# Reshaping a minibinder against a DUF86 protein

An arginine stands out from a row of leucines, isoleucines and tyrosines on the target, a DUF86 domain-containing protein from the Parcubacteria group. A helical minibinder of 90 residues lies along this surface.

Target sequence: MKSDKVYCEYIISCIDKVGRFTSGMKREDFLASELVQSAVILQLLLIGELSKNLSSEFKKSTDLPWTQISGFRNRAIHNYYELELEFVWFAVQNDLFPIKEAVSK

Starting binder: SAEEKEKEELKKEIAEGFMSIAGKVLKNSPMKDPEDPDVKFFVVLVRMAAKFSVEATKKNLRKLLKSDISEFRAKVVREALKEIEEAQAQ

Backbone model:
Amino acid sequence: MKSDKVYCEYIISCIDKVGRFTSGMKREDFLASELVQSAVILQLLLIGELSKNLSSEFKKSTDLPWTQISGFRNRAIHNYYELELEFVWFAVQNDLFPIKEAVSK
Amino acid sequence: SAEEKEKEELKKEIAEGFMSIAGKVLKNSPMKDPEDPDVKFFVVLVRMAAKFSVEATKKNLRKLLKSDISEFRAKVVREALKEIEEAQAQ
């Protein structure tokens, strides 16, 4: 039986991987690298799935849009054939740090 | 080089990760007919995995066929595997 703490640790690991994959990259570098794009998209999908396992009590204790986070799948891959690279880059730049802070408490 | 080794390990990790999600989609979705959006999502995940490791992707597809899945799901998996094998024959 896994607890909120375990899922939080998994989410932190995903976020740290994104940080390593994108380290030193500008937007243009990210848009030019299918390998890094795919690695980051995978981690976003995992964060979304992991967040579904967090308790309601934990989610209420934070100020995060958990419904949007668990929906990263639909945001990152449009129409099942198209990558939404602008969303992916935006999430890396703006969304992951607040998530990491919330799950690290 | 160390960089090339890390890149190859990342490719393998990416393929395994996408296939792990694909397996969950296949098993947890109702998948009632070919127009189910999760059938299409499964196919996208398999294609993303195959970009980085065809062998890891095929291994995982065969593993899914051995698991306890409906005939419809097995047909979806067989079509994905056939597509990869035909692409390799070129």
């Amino acid at each position: 039986m896994k607890s909120d703490k375990v899922y939080c640790e998994y989410i932190i690991s995903c976020i740290d991987k994104v940080g390593r994959f994108t380290s030193g990259m500008k937007r243009e570098d990210f848009l030019a690298s299918e390998l890094v794009q795919s690695a980051v998209i995978l981690q976003l999908l995992l964060i979304g799935e992991l967040s579904k396992n967090l308790s309601s009590e934990f989610k209420k204790s934070t100020d995060l849009p958990w419904t949007q986070i668990s929906g990263f799948r639909n945001r990152a891959i449009h129409n099942y054939y198209e990558l939404e690279l602008e969303f992916v880059w935006f999430a890396v730049q703006n969304d992951l740090f607040p998530i990491k802070e919330a799950v690290s408490k | 080089s160390a960089e090339e080794k890390e890149k190859e390990e990342l490719k393998k990790e990416i393929a395994e990760g996408f296939m792990s999600i694909a397996g969950k989609v296949l098993k947890n979705s109702p998948m009632k007919d070919p127009e189910d959006p999760d059938v299409k999502f499964f196919v996208v995940l398999v294609r993303m995995a195959a970009k980085f490791s065809v062998e890891a992707t095929k291994k995982n597809l065969r593993k899914l066929l051995k698991s306890d899945i409906s005939e419809f799901r097995a047909k979806v998996v067989r079509e994905a595997l056939k597509e990869i094998e035909e692409a390799q024959a070129q």

That arginine, Arg73, marks one end of the site, with the target's Glu34 and Leu35 toward the other. All structures here are computer models, and every effect on binding is predicted by scoring them, not measured. Each candidate is made from and compared with the template, the best design so far.

## 1. L10D

L10D ranks far lower than the starting design. In binder helix 1, Leu10 rests against the target's Phe21 and Leu35, whereas aspartate only grazes target Arg20. Placing a charge beside this hydrophobic patch is the likely cost.

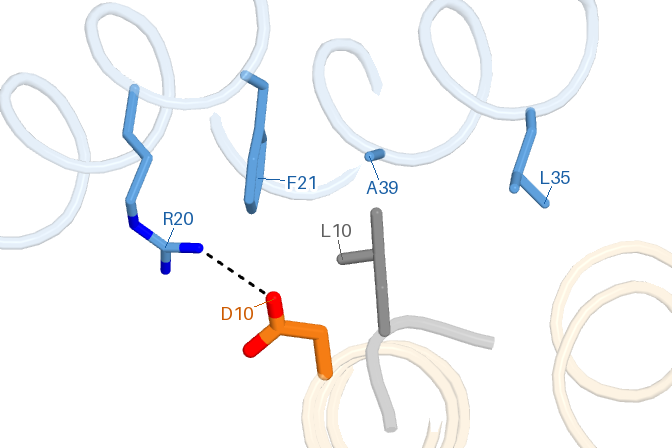
L10D near target Arg20, Phe21 and Leu35, with the old side chain gray, the new one orange and target residues blue. Each close-up shows one of several predicted models, with close polar atoms joined by dashes; the text counts only contacts that most of the models share.

## 2. K11L

K11L is predicted to weaken binding greatly. Lys11, in helix 1, only brushes target Leu35, yet the leucine candidate cannot be placed reliably on the target. So slight a contact does not explain the loss.

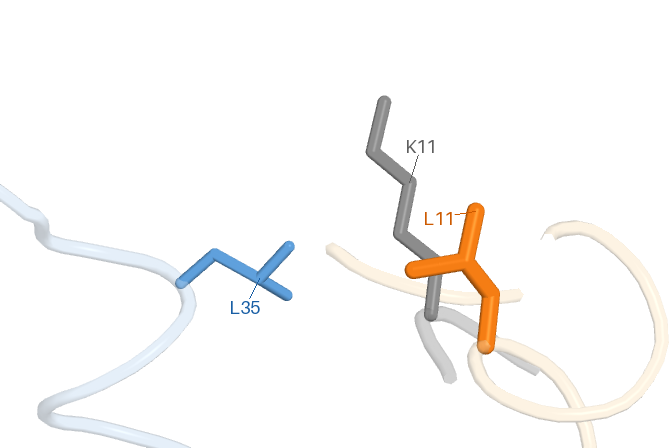
K11L beside target Leu35.

## 3. K51N

With K51N, predicted binding is much weaker. Lys51 reaches from helix 2 to form a salt bridge with target Glu34. Asparagine keeps no lasting contact, probably because it is both shorter and uncharged.

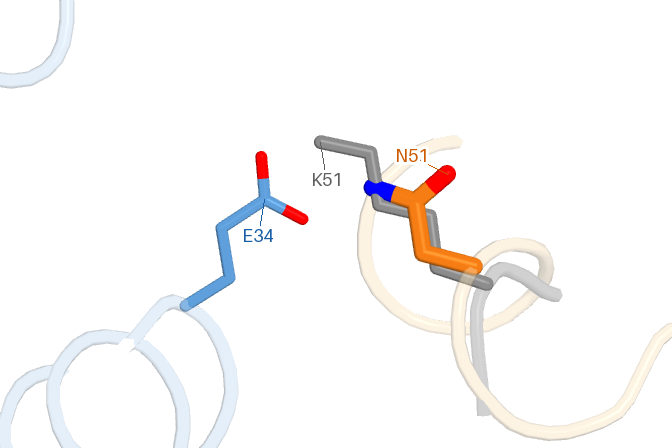
K51N beside target Glu34.

## 4. F18V

F18V is far inferior by the score. Phe18, in helix 1, lies against the target's Leu42 and Leu45, and with valine the binder's placement becomes uncertain. Valine branches close to the backbone, which may suit this helical position poorly.

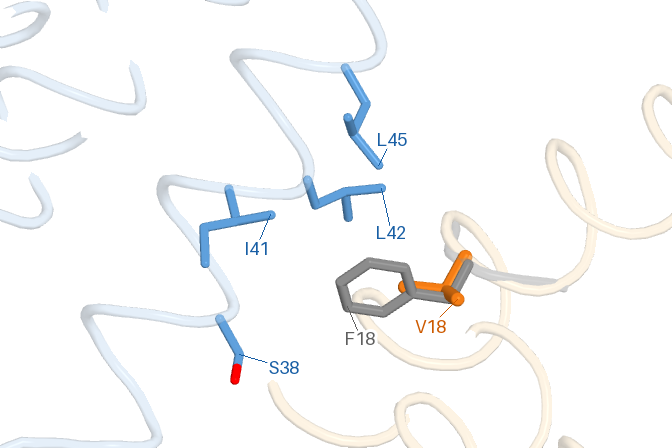
F18V laid onto the template's pose, with target Ser38, Ile41, Leu42 and Leu45.

## 5. F18S

F18S ranks about level with the template and is not kept. Serine hardly reaches target Leu42, but packing appears elsewhere: binder Ile14, Phe41 and Lys51 meet target Ser38, Leu45 and Glu34, respectively. These contacts may offset the missing ring, so lost bulk alone cannot account for the valine result.

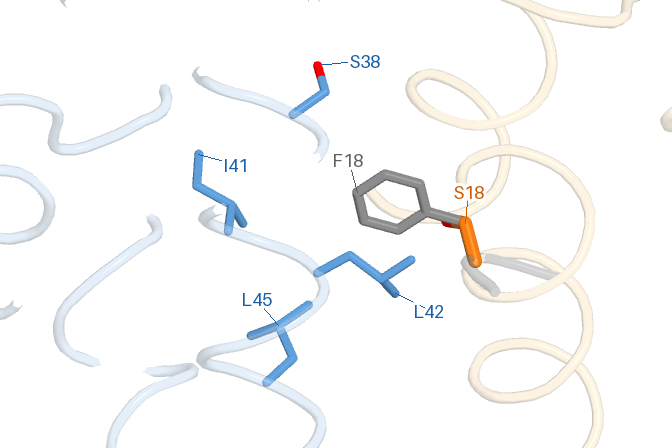
F18S with target Ser38, Ile41, Leu42 and Leu45.

## 6. I21L

I21L is predicted to strengthen binding. Leucine keeps this helix 1 position against the target's Leu45 and Leu46 and adds Glu49. Binder Phe41 takes over from Phe18 on target Leu45, and both Lys40 and Phe41 gain target Ile77. Moving the side chain's branch outward seems to improve the fit, and Leu21 joins the template.

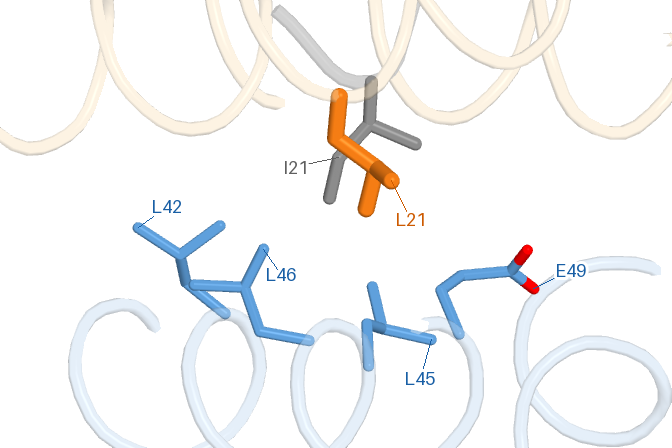
I21L among target Leu42, Leu45, Leu46 and Glu49.

## 7. F52Q/E71D

The predicted effect of F52Q/E71D is positive. In helix 2, Phe52 leans on the target's Leu35 and Ser38. Glutamine stays against Ser38 and hydrogen-bonds to both it and Glu34, although binder Lys51 loses its salt bridge. Position 71, in helix 4, has no persistent target contact with either side chain. Both substitutions are carried forward, and this comparison alone cannot divide the credit.

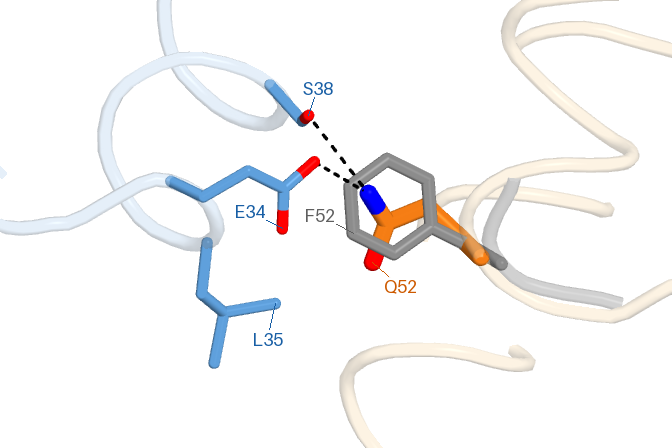
F52Q with target Glu34, Leu35 and Ser38.

## 8. G17M/L45Q

G17M/L45Q ranks far below the template. Binder Gly17 (helix 1) and Leu45 (helix 2) lightly touch the target's Leu42 and Leu45, respectively, and the candidate has no dependable bound arrangement. Methionine may crowd the interface, or glutamine may disturb hydrophobic packing, but neither is tested alone.

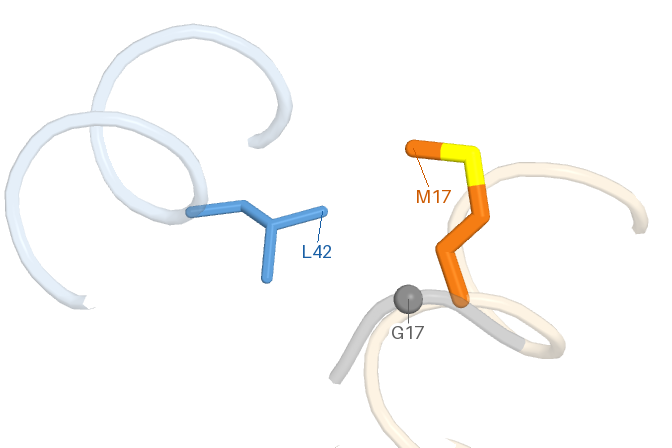
G17M beside target Leu42.

## 9. V44M/Q52S

V44M/Q52S leaves predicted binding about the same. At position 44 in helix 2, methionine retains target Tyr80 and trades Ile77 for Ala76. Ser52 gives up glutamine's hydrogen bonds and merely skims target Ser38. The two effects could be small or could cancel, and the template stays as it is.

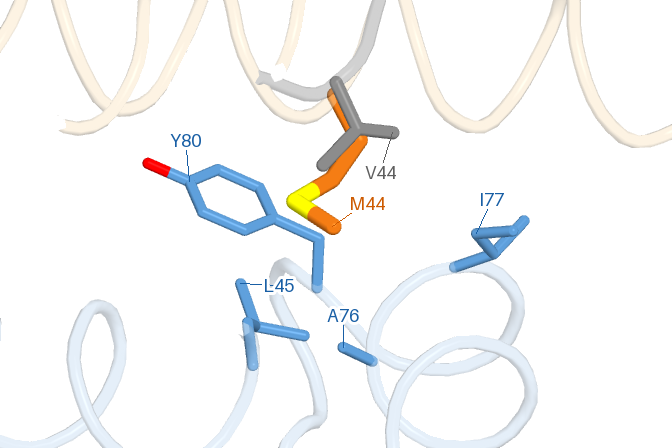
V44M with target Leu45, Ala76, Ile77 and Tyr80.

## 10. Q52F

Q52F is inferior by the score. The restored ring meets target Leu35 and Ser38, and binder Lys51 regains its salt bridge, but glutamine's hydrogen bonds disappear. Because Asp71 remains in the binder, this reversal isolates position 52. Glutamine is favored over phenylalanine, plausibly because its amide suits the polar Glu34 and Ser38 of the target.

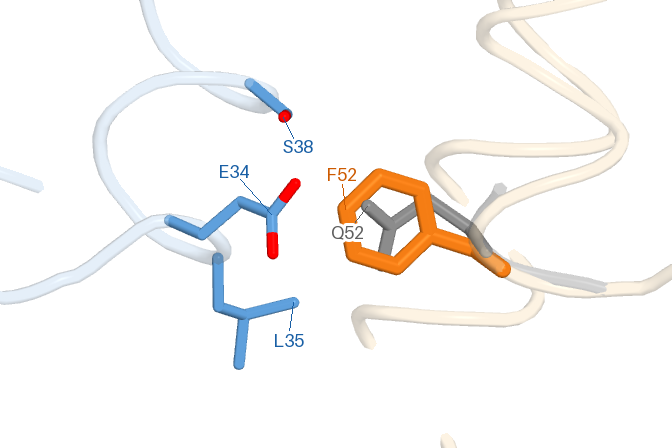
Q52F with target Glu34, Leu35 and Ser38.

## 11. D38E

D38E has a strongly negative predicted effect. Asp38, in helix 2, forms a salt bridge with target Arg73, while the glutamate candidate yields no trustworthy model of the complex. The charge is unchanged, which suggests that the extra methylene is hard to accommodate.

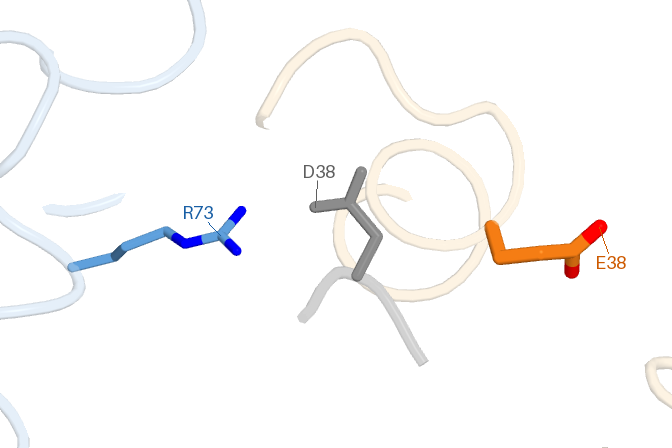
D38E laid onto the template's pose, beside target Arg73.

## 12. G17W/Q52L

For G17W/Q52L, predicted binding is far weaker. Tryptophan puts a large ring where glycine just reaches target Leu42, and leucine cannot hydrogen-bond to target Glu34 or Ser38. No reliable placement emerges. Both candidates that enlarge Gly17 fare badly, hinting at limited room, but each carries a second substitution.

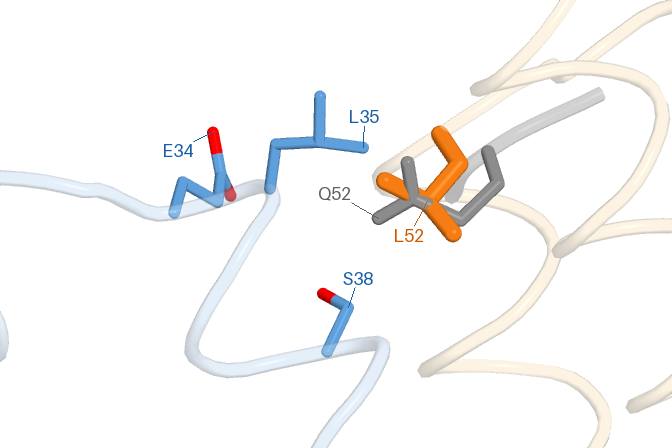
Q52L with target Glu34, Leu35 and Ser38.

## 13. F18Y

F18Y ranks much lower. In this template Phe18 sits against target Leu42, and with tyrosine the binding geometry is unresolved. A hydroxyl at the ring's tip may be forced against hydrophobic surface, a problem the much shorter serine could avoid.

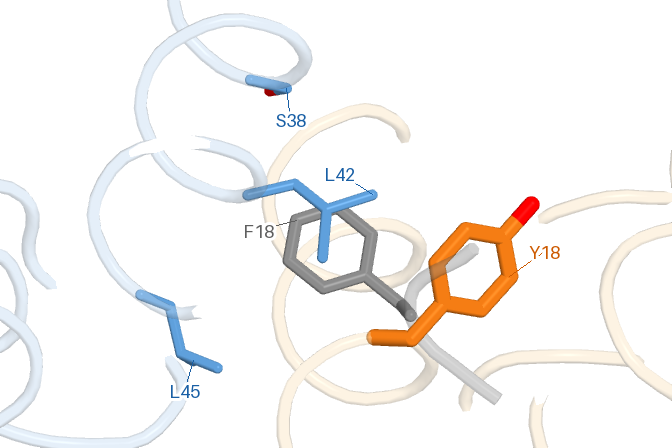
F18Y with target Ser38, Leu42 and Leu45.

## 14. D38N

D38N is superior by the score. The salt bridge to target Arg73 becomes a hydrogen bond, and binder Lys51 gains packing against target Glu34. Asparagine has aspartate's length without its charge, so, taken with the glutamate result, reach appears to matter more than charge here. Asn38 enters the template.

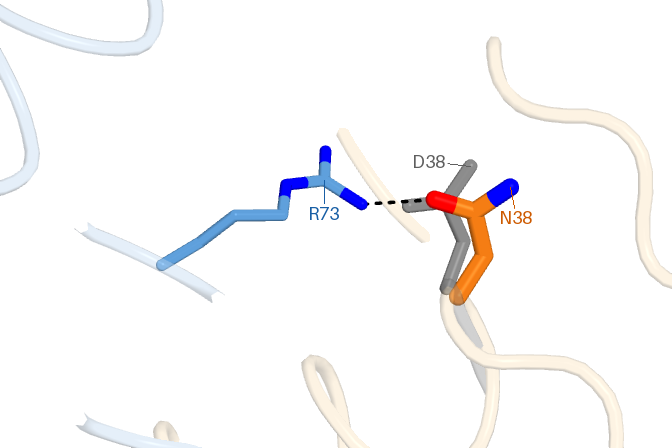
D38N beside target Arg73.

## 15. L10P

The predicted effect of L10P is roughly neutral, and the template keeps leucine. Proline holds target Leu35 but loses Phe21, while binder Lys7 leaves Leu35. Proline usually strains a helix, so this tolerance is surprising. Unlike aspartate, it is nonpolar, which may be enough for this patch.

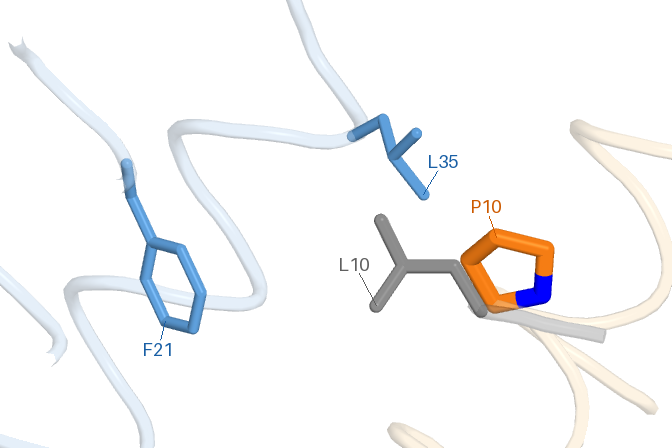
L10P with target Phe21 and Leu35.

## 16. Q52N

Q52N makes little difference to predicted binding and is not adopted. The shorter amide still hydrogen-bonds to target Ser38 but no longer to Glu34. Binder Leu10 and Lys51 also lose their packing on target Phe21 and Glu34, respectively. The hydrogen bond to Glu34 therefore seems dispensable.

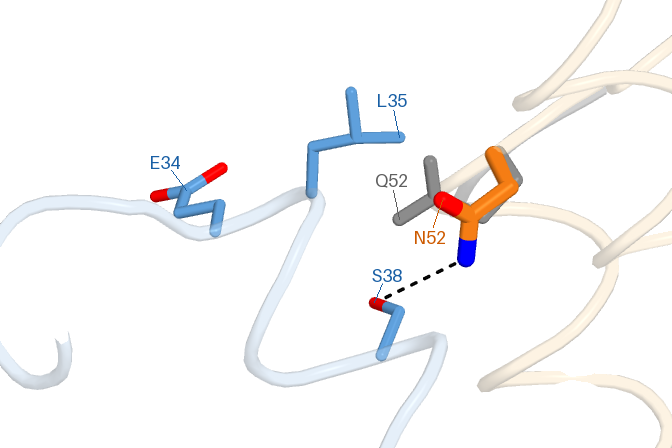
Q52N with target Glu34, Leu35 and Ser38.

## What this target wants from a binder

The best design is candidate 14, which carries I21L/D38N/F52Q/E71D. It ranks far higher than the start, and its interface is modelled with confidence.

Final binder: SAEEKEKEELKKEIAEGFMSLAGKVLKNSPMKDPEDPNVKFFVVLVRMAAKQSVEATKKNLRKLLKSDISDFRAKVVREALKEIEEAQAQ

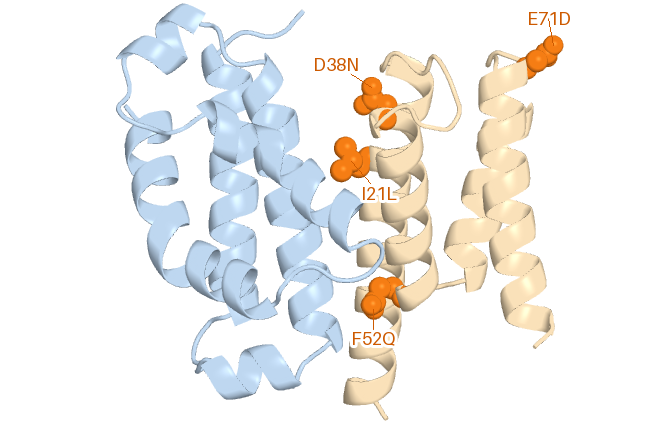
The final complex, with the target pale blue, the binder pale orange and side chains that differ from the start as orange spheres.

The predictions favor a hydrophobic middle flanked by neutral hydrogen-bonding groups. From helix 1, Leu10 and Ile14 cover the region around target Leu35, and Leu21, preferred to isoleucine, meets target Leu46 and Glu49. From helix 2, Phe41 spans target Leu45, Glu49, Arg73 and Ile77, while Val44 meets target Ala76 and Tyr80, and Met48 meets target Ile41. Binder positions 14, 41 and 48 are never varied, so their roles rest on modelled contacts alone.

On the flanks, the favored binder residues are asparagine at 38, facing target Arg73, and glutamine or asparagine at 52, facing target Ser38. Lysine is preferred to leucine at 11 and to asparagine at 51.

The predictions argue against aspartate at binder position 10, glutamate at 38, and valine or tyrosine at 18, where phenylalanine and serine fare alike. Bulky replacements for Gly17 are also suspect, though that evidence comes only from paired substitutions.